# A nanobody against a helix-turn-helix regulator

Our target is a helix-turn-helix transcriptional regulator from Actinomycetes, or possibly one domain of it.

Target sequence: MPHASPLERALAERLGLTLRTLREERGLTQEVVAQRSDISRQHLQLLEAGIARRQSREPSNPRIGTLVALAGTLGVPVAQLVDDVFGRQAG

Starting nanobody, numbered sequentially along the chain: QVQLQESGGGLVQPGGSLRLSCAASGSIAKYNIMGWYRQTPGNQRELVATITSNGLITYADSLKGRFTISRENAENTVYLQMNSLKPEDTAIYYCKYLQLGSRSSFERYWGQGTQVTVSS

Predicted starting complex, target first:
């Protein structure tokens, strides 16, 4: 895969920030959120960091199923999570 | 902008109960998280409880069972029912509101705080 575009990297970082913020705002640990979302804690840690692999630091690109599970665990509609991350400037 | 108004604090004897209220007004987002935090002098604010606009609740482990958070979305108001109060519950209780903006922007607002004093 060629170098990720600045946009791809920015989107991964936004998703990571959003997931971490929502988790921390609810006082939940990575372990609890990962267990409830049926992913490993290490996978969630990478998602929150915006990367797919620690060594190469490629931007993360989770499957839709993973996003749906995380949104459910965090108590946010998946559409809102997607809009937060990919949202165009509304005004 | 969102404005928060807390009420319901006061002085109570050990074993007593209080109900805190926090009404949010202004530009309220469909999805938001509201919660209660408390603070004693010289310490960081401590999470007490949160509730999402779609009803998911979290409590601090040490407070579960004595405190109950609830919310009335039609009035954008959250409540904290505090039972079996102890002197260590003495603190300023703050309402917090978080909503998502666009592009991972987050808007956070704090109320001014309401004092709860549990005095033996």
């Amino acid at each position: 895969m060629p170098h990720a575009s600045p946009l791809e990297r920015a989107l991964a970082e936004r998703l990571g920030l959003t997931l971490r913020t929502l988790r921390e705002e609810r006082g939940l640990t990575q372990e609890v959120v990962a267990q409830r979302s049926d992913i490993s804690r290490q996978h969630l840690q990478l998602l929150e960091a915006g990367i797919a692999r620690r060594q190469s630091r490629e931007p993360s690109n989770p499957r839709i199923g993973t996003l749906v599970a995380l949104a459910g665990t965090l108590g946010v509609p998946v559409a809102q999570l997607v809009d937060d991350v990919f949202g165009r400037q509304a005004g | 902008q969102v404005q928060l108004q807390e009420s319901g604090g006061g002085l109570v004897q050990p074993g007593g109960s209080l109900r805190l209220s926090c009404a949010a007004s202004g530009s309220i987002a469909k999805y938001n998280i509201m919660g209660w935090y408390r603070q004693t002098p010289g310490n960081q604010r401590e999470l007490v409880a949160t509730i999402t606009s779609n009803g998911l609740i979290t409590y601090a482990d040490s407070l579960k069972g004595r405190f109950t958070i609830s919310r009335e979305n039609a009035e954008n108001t959250v409540y904290l029912q505090m039972n079996s109060l102890k002197p260590e519950d003495t603190a300023i209780y703050y309402c917090k509101y978080l909503q998502l903006g666009s592009r991972s922007s987050f808007e956070r607002y704090w109320g001014q705080g309401t004092q709860v004093t549990v005095s033996s």

Nobody has measured binding here; every structure and outcome is a computed prediction.

## The three binding loops

We begin with Phe106Tyr + Arg108Met, both in the binder's CDR3. Phe106 rests against the target's Leu17, Thr18 and Thr21, while Arg108 just grazes Thr21. Relative to the starting design, the pair is predicted to strongly disfavor complex formation. The mutant cannot be placed reliably on the target, so we have no new contacts to inspect. An awkward hydroxyl or a lost positive charge could be responsible, and we can't separate the two.

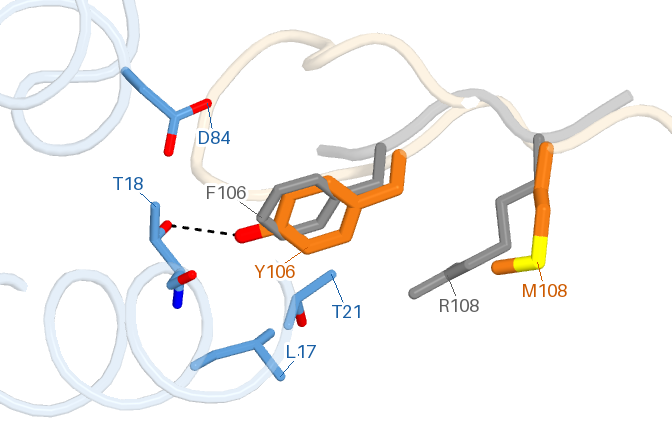
Phe106Tyr + Arg108Met near the target's Leu17, Thr18, Thr21 and Asp84, with old side chains in gray, new ones in orange and target residues in blue. Throughout, dashed lines are the polar contacts of just the one model drawn; a bond that most other predictions lack is treated as absent in the text.

Next is Ile57Pro, in CDR2, where the isoleucine only brushes the target's Arg26. In this mutant, predicted recognition of the target is better, and it becomes the best design so far. Pro57 hydrogen-bonds to Arg26 through its backbone, and the binder's Thr50 and Leu56 backbone also gain hydrogen bonds to that arginine. Proline restricts the backbone, so it probably holds this stretch in a shape that suits Arg26.

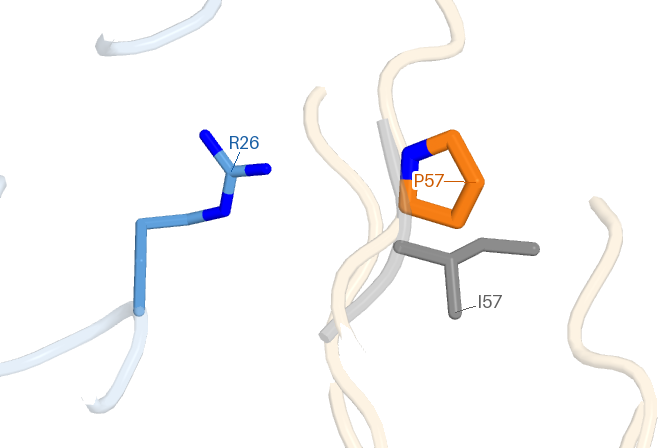
Ile57Pro beside the target's Arg26.

On top of that comes Tyr31Phe + Glu107Gly. Tyr31, in CDR1, lies against the target's Pro77 and Gln80; Glu107, in CDR3, has no lasting contact with the target. Predicted binding goes up, and we carry both swaps forward. Phe31 keeps the old partners and adds Gly75 and Val76, while Gly107 still makes no consistent contact. A ring without its hydroxyl may settle more easily into this largely nonpolar spot, but the glycine could equally be helping, through loop shape or charge.

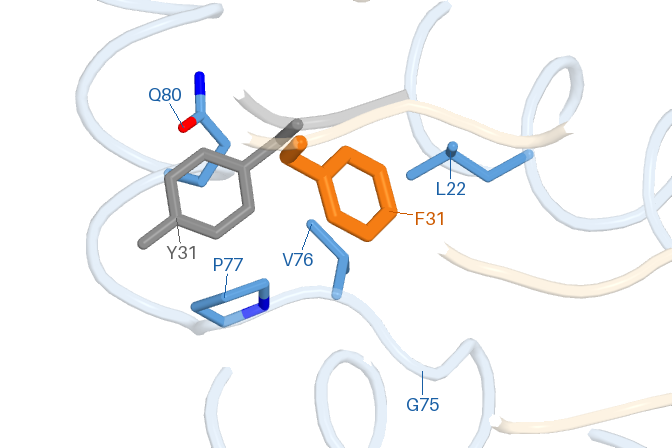
Tyr31Phe with the target's Leu22, Gly75, Val76, Pro77 and Gln80.

## Around the target's Glu25 and Gln89

Let's talk about Lys96Thr + Ser102His, both in CDR3. Lys96 leans on the target's Glu25 and forms a salt bridge with it, and Ser102 touches Gln89. The pair hurts predicted binding. Thr96 hardly reaches Glu25, although the binder's Arg108 picks up a salt bridge there, and His102 spreads over the target's Gly87, Arg88 and Gln89. Losing the lysine's charge pairing is a plausible cost, though neither swap is tested alone.

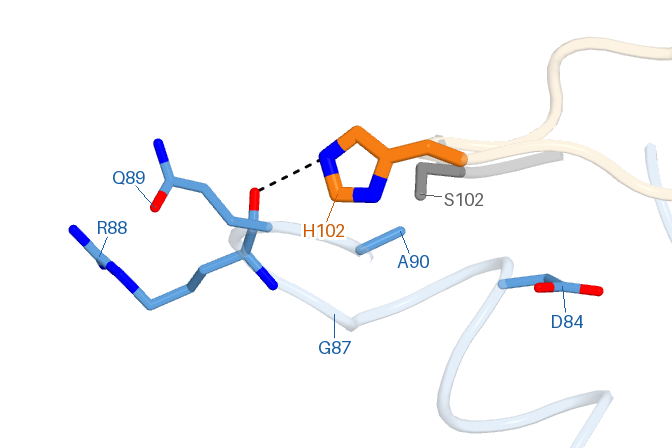
Ser102His near the target's Asp84, Gly87, Arg88 and Gln89.

Now take Ile33Leu + Ser102Asn. Ile33, in CDR1, sits against the target's Glu25 and Arg26, and Ser102 again starts beside Gln89. With these in place, the binder is predicted to roughly match the best design so far, which we keep. Leu33 has the same partners as isoleucine, and Asn102 only skims the target's Asp84 and Arg88. Arg108 gains its bridge to Glu25, but other contacts go, including the backbone hydrogen bond from the binder's Ser104 to Asp84. These changes may simply balance.

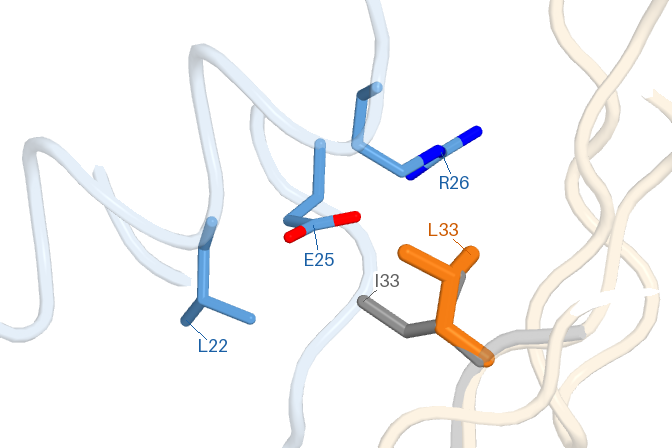
Ile33Leu with the target's Leu22, Glu25 and Arg26.

## CDR2 and its neighbors

In Leu56Lys, we change a CDR2 residue whose backbone hydrogen-bonds to the target's Arg26. This binder is computed to be a comparable hit to the best design so far, and the swap is not kept. Lys56 preserves the bond and adds contact with the target's Gly75. That makes sense if the main chain does the work here, since a new side chain need not disturb it.

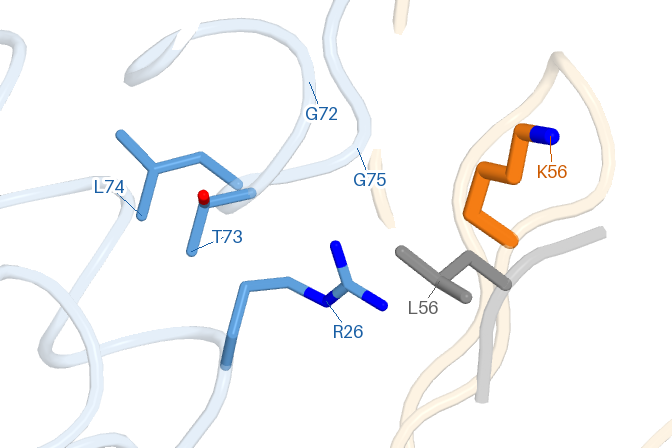
Leu56Lys near the target's Arg26 and the stretch from Gly72 to Gly75.

Then we have Thr58Glu + Phe106Leu. Thr58, in CDR2, hydrogen-bonds to the backbone of the target's Arg26 and touches both Arg26 and Leu28; Phe106 covers Leu17, Thr18 and Thr21. In the prediction, the pair seems to leave complex formation about unaffected, so we keep neither. Glu58 retains the close contacts but trades the hydrogen bond for a salt bridge with the target's Arg36. Leu106 reaches only Thr21, and the binder's Ser104 loses its bond to the Arg14 backbone. Either the bridge offsets those losses or they cost little.

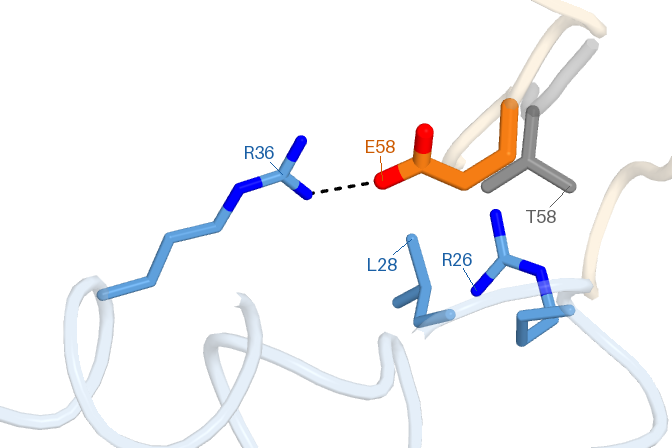
Thr58Glu with the target's Arg26, Leu28 and Arg36.

Leu56Arg + Ser102Asp revisits the binder's backbone link to the target's Arg26 and its contact with Gln89. In this mutant, predicted recognition is far poorer. Arg56 keeps the bond and touches Gly75, much as lysine did, and Asp102 lies against the target's Arg88. But the binder moves: its Phe31 and Thr52 leave Gly75, and its Arg103 leaves Arg14. Since lysine was tolerated at 56, I suspect the aspartate, perhaps repelled by the target's Asp84, though arginine's bulkier tip is not ruled out.

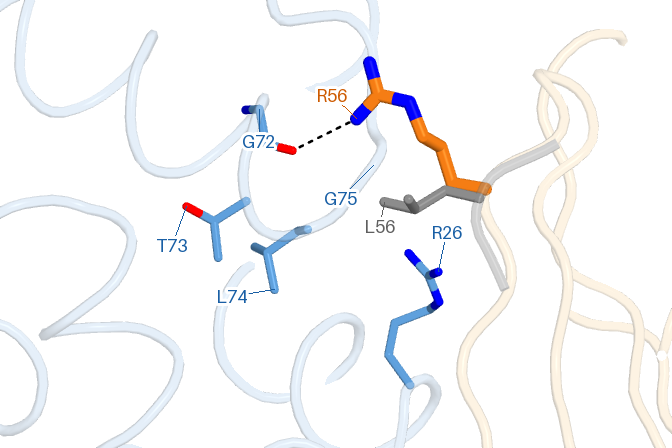
Leu56Arg near the target's Arg26 and the stretch from Gly72 to Gly75.

Consider Asn54Trp + Leu100Lys. Asn54, in CDR2, hydrogen-bonds to the backbone of the target's Gly75 and touches Pro77; Leu100, in CDR3, rests on Leu22 and Asp84. Here predicted binding goes down. The nanobody docks differently altogether, with Trp54 against the target's Arg14, Leu17 and Gly87 and bonded to the Asp84 backbone, and Lys100 over by Glu13 and Ala49. The original site may not accommodate so large a ring, or a charge beside Leu22.

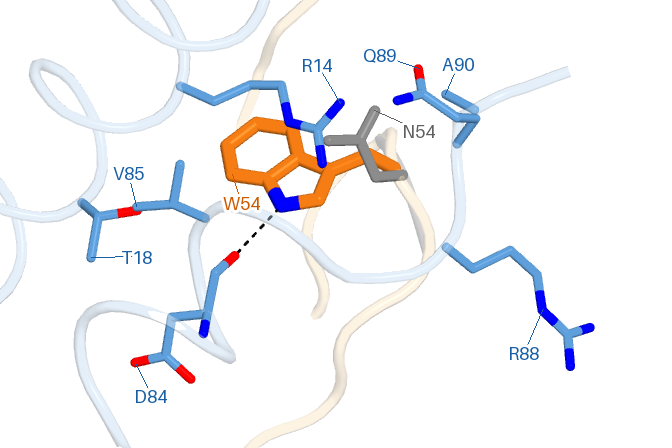
Asn54Trp, with the old binder laid onto the new pose, near the target's Arg14, Thr18, Asp84 and Val85.

What about Thr52Asn + Ser102Tyr? Thr52, in CDR2, touches the target's Arg26 and Gly75, and Ser102 touches Gln89. The pair is expected to hurt binding. Asn52 hydrogen-bonds to the Gly75 backbone but gives up the threonine's packing, while Tyr102 lies along the target's Arg88 and Gln89 and bonds to the Arg88 backbone. New hydrogen bonds must compete with water, so they may not repay the lost fit against Arg26. Either swap could carry the cost.

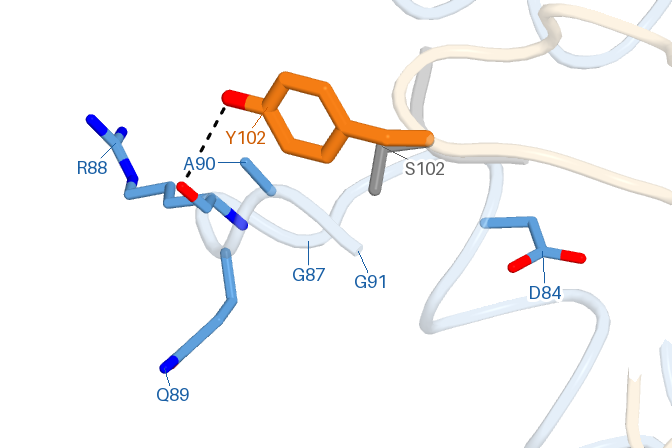
Ser102Tyr near the target's Asp84 and the stretch from Gly87 to Gly91.

Phe31Trp + Thr58Tyr enlarges two binder residues. Phe31 sits on the target's Gly75, Val76, Pro77 and Gln80, and Thr58 holds the Arg26 backbone and touches Leu28. With both in place, the binder is predicted to fall far short of the best design so far. It slides, leaving Trp31 on the target's Gln80 and Asp83, and Tyr58 on Arg26 and Gly75. Its Tyr37 gains a hydrogen bond to Glu25 and its Leu56 meets Val76, but Ile33 loses Glu25 and Arg26, and Thr52 loses Arg26. One or both rings are probably too large for the original fit.

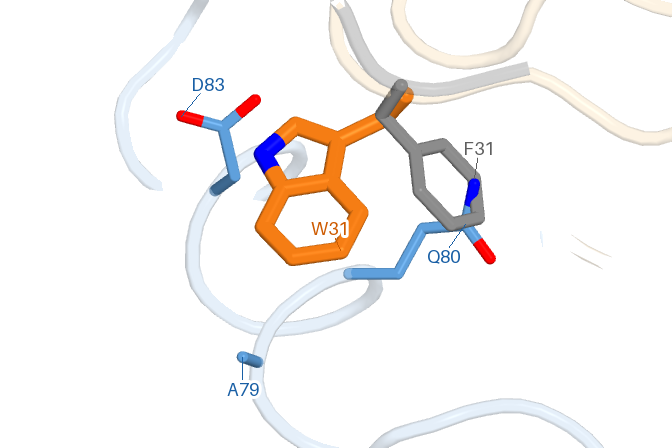
Phe31Trp, with the old binder laid onto the new pose, near the target's Ala79, Gln80 and Asp83.

## Along the target's helices and the Gly75 loop

Leu100Val shortens the CDR3 side chain resting on the target's Leu22 and Asp84. The result is a comparable predicted hit to the best design so far, so leucine stays. Val100 makes only glancing contact with Leu22, Gln80 and Asp84, and the binder's Ser104 rearranges its hydrogen bonding to Asp84. A snug fit seems unnecessary here, at least while the side chain remains nonpolar.

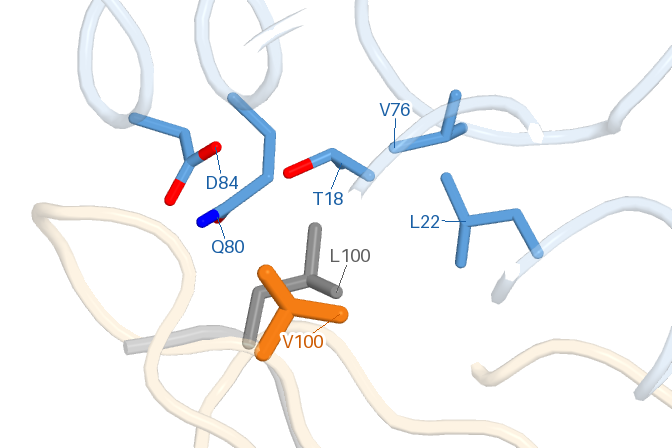
Leu100Val among the target's Thr18, Leu22, Val76, Gln80 and Asp84.

Nearby in CDR3, Leu98Arg replaces a leucine that leans on the target's Glu25. Relative to the best design so far, it is predicted to disfavor complex formation. Yet Arg98 keeps that contact and forms salt bridges with the target's Glu25 and Asp84, and Arg108 bridges to Glu25 too. Meanwhile the binder's Phe31 loses Gly75, Ile33 loses Glu25 and Thr52 loses Arg26. Burying a charge means stripping away its water, and the bridges may not cover both that price and the looser packing.

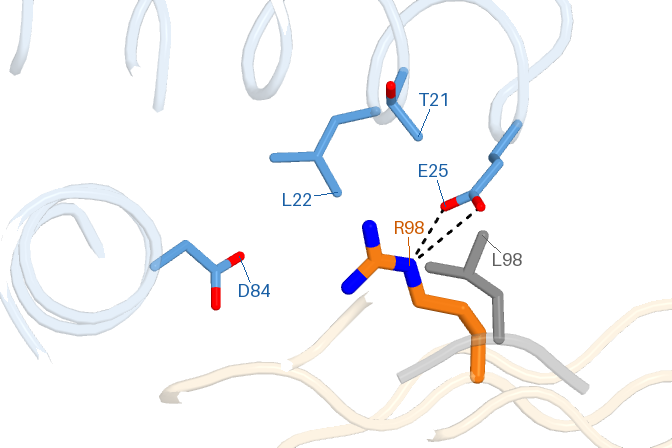
Leu98Arg with the target's Thr21, Leu22, Glu25 and Asp84.

Thr50Tyr changes a CDR2 residue that sits against the target's Arg26 and hydrogen-bonds to it. In this mutant, predicted recognition is much poorer. No trustworthy docking arrangement emerges, so contacts can't tell us why. My inference is that the large ring takes up room that Arg26 needs, while removing the threonine's well-placed hydroxyl.

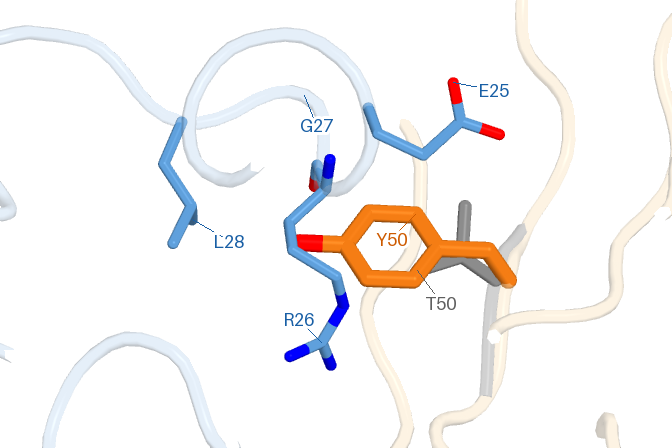
Thr50Tyr, with the mutant laid onto the earlier design's pose, near the target's Glu25, Arg26, Gly27 and Leu28.

With Phe106Asp, we change only the CDR3 ring covering the target's Leu17, Thr18 and Thr21. Predicted binding drops. Asp106 holds no stable contact with the target. The binder's Arg103 loses its backbone bond to Asp84 and its Ser104 lets go of Arg14, although Phe31 gains Leu22 and Leu100 gains Thr18. A carboxylate likely prefers water to this uncharged patch, and unsettles the neighboring loop.

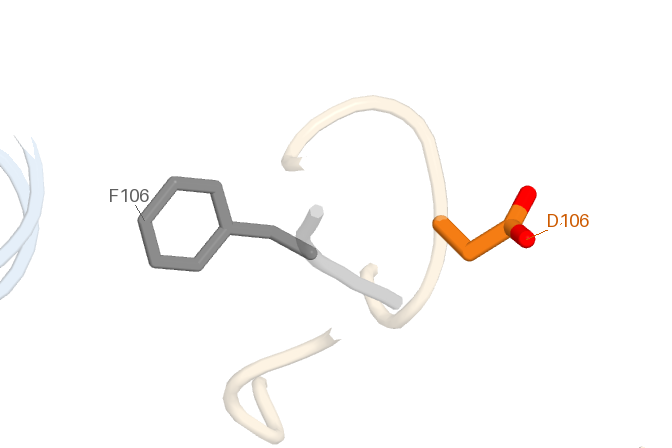
Phe106Asp, with the old binder laid onto the new pose and no target residue close enough to be drawn.

Let's turn to Leu98Phe, again starting from the leucine against the target's Glu25. It helps predicted binding, and this mutant becomes the best design so far. Phe98 covers Thr21 as well as Glu25, the binder's Phe31 reaches the target's Leu22, and Arg108 bridges to Glu25, while Ile33 and Lys96 lose their packing on that glutamate. That same bridge appeared with Leu98Arg, so it is unlikely to be the whole explanation. More probably, a broad, uncharged ring fills the space along the helix well.

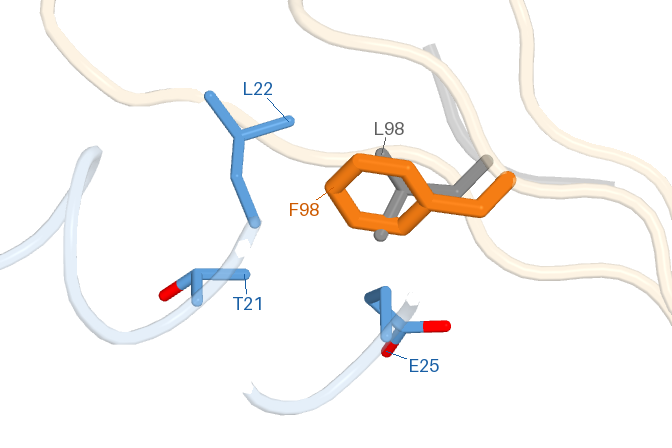
Leu98Phe with the target's Thr21, Leu22 and Glu25.

With Phe98 on board, we try Phe106Val, once more replacing the ring on the target's Leu17, Thr18 and Thr21. The binder is expected to about match the best design so far, and the swap is dropped. Val106 just brushes Thr21. The binder's Leu100 picks up Thr18, and Thr52 and Leu56 engage Gly75, while Phe31 leaves Gly75 and Leu56 leaves Arg26. Set beside leucine and aspartate, this suggests that staying nonpolar matters more at 106 than covering the whole patch.

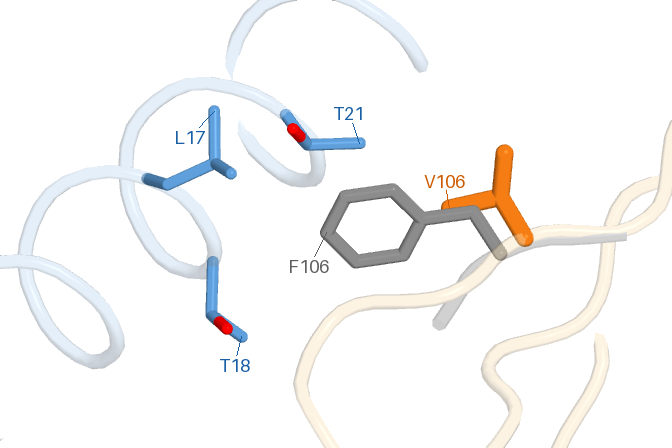
Phe106Val with the target's Leu17, Thr18 and Thr21.

Asn54Phe replaces the CDR2 side chain that hydrogen-bonds to the backbone of the target's Gly75. This binder comes out as a comparable predicted hit, so asparagine stays. Phe54 lies on the target's Pro77, and the binder's Thr52 takes over the bond to Gly75, which Leu56 now touches and Phe31 no longer does. That handover may explain the tolerance. It also hints that lysine was the trouble in Asn54Trp + Leu100Lys, although tryptophan is larger than phenylalanine.

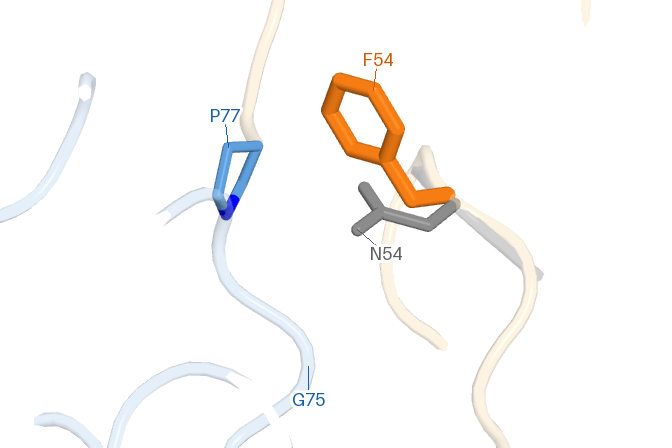
Asn54Phe with the target's Gly75 and Pro77.

Now for Leu100Arg + Arg103Asp, in CDR3. Leu100 rests on the target's Leu22 and Asp84. Arg103 makes a backbone-to-backbone hydrogen bond with Asp84 and touches Gln89, but sits near the like charge of the target's Arg14. Relative to the best design so far, the pair is predicted to strongly disfavor complex formation. Arg100 bridges to Asp84, but Asp103 disengages and the binder shifts. Its Ser104 loses hydrogen bonds to Arg14 and Thr18, and its Phe31 leaves Gly75. Either new charge could be displacing the loop, outweighing any relief from repulsion.

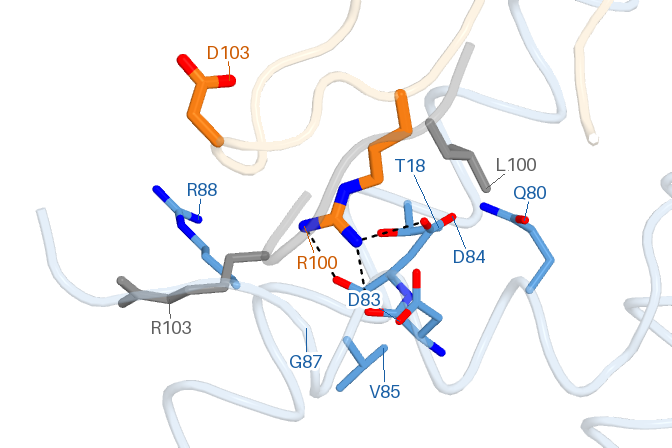
Leu100Arg + Arg103Asp near the target's Thr18, Gln80, Asp83, Asp84 and Arg88.

## The whole interface

The best design overall carries Tyr31Phe + Ile57Pro + Leu98Phe + Glu107Gly. It is predicted to bind far better than the start, with a confidently modelled interface.

Final sequence: QVQLQESGGGLVQPGGSLRLSCAASGSIAKFNIMGWYRQTPGNQRELVATITSNGLPTYADSLKGRFTISRENAENTVYLQMNSLKPEDTAIYYCKYFQLGSRSSFGRYWGQGTQVTVSS

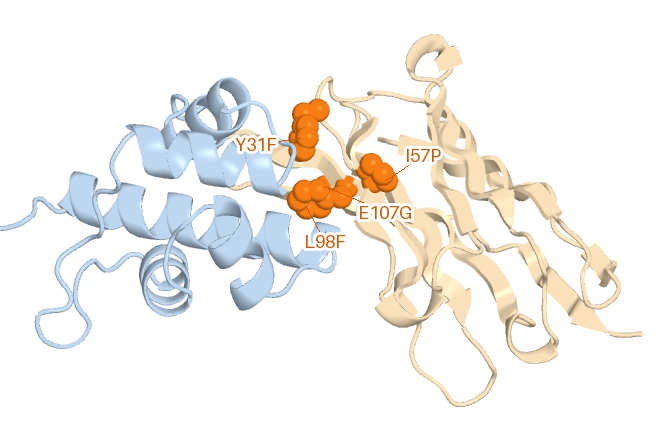
The whole final complex, with the target in pale blue, the binder in pale orange and the side chains that differ from the start as orange spheres.

So what does this target want? The predictions favor surrounding its Arg26 with the binder's Ile33, Thr50, Thr52, Leu56 and Thr58, with proline at 57 probably setting the backbone and a small side chain at 50. They favor phenylalanine at binder position 98, over the target's Thr21 and Glu25, with Lys96 and Arg108 pairing with that glutamate. Phe31 suits the patch from Leu22 to Gly75, Val76, Pro77 and Gln80, though its benefit is never separated from that of Gly107.

At binder positions 100 and 106, the predictions favor nonpolar side chains and tolerate smaller ones. They also favor leaving Arg103 and Ser104 placed to hydrogen-bond with the target's Asp84, Arg14 and Thr18. There is some freedom at binder positions 54 and 56, which accept phenylalanine and lysine respectively.

The clearest things to avoid are tyrosine at 50, arginine at 98 and aspartate at 106. Paired swaps also caution against a positive charge at 100, bigger rings at 31 and 58, removing Lys96, and aspartate at 102 or 103. Throughout, the predictions favor uncharged packing and a well-seated backbone over extra salt bridges that disturb the fit.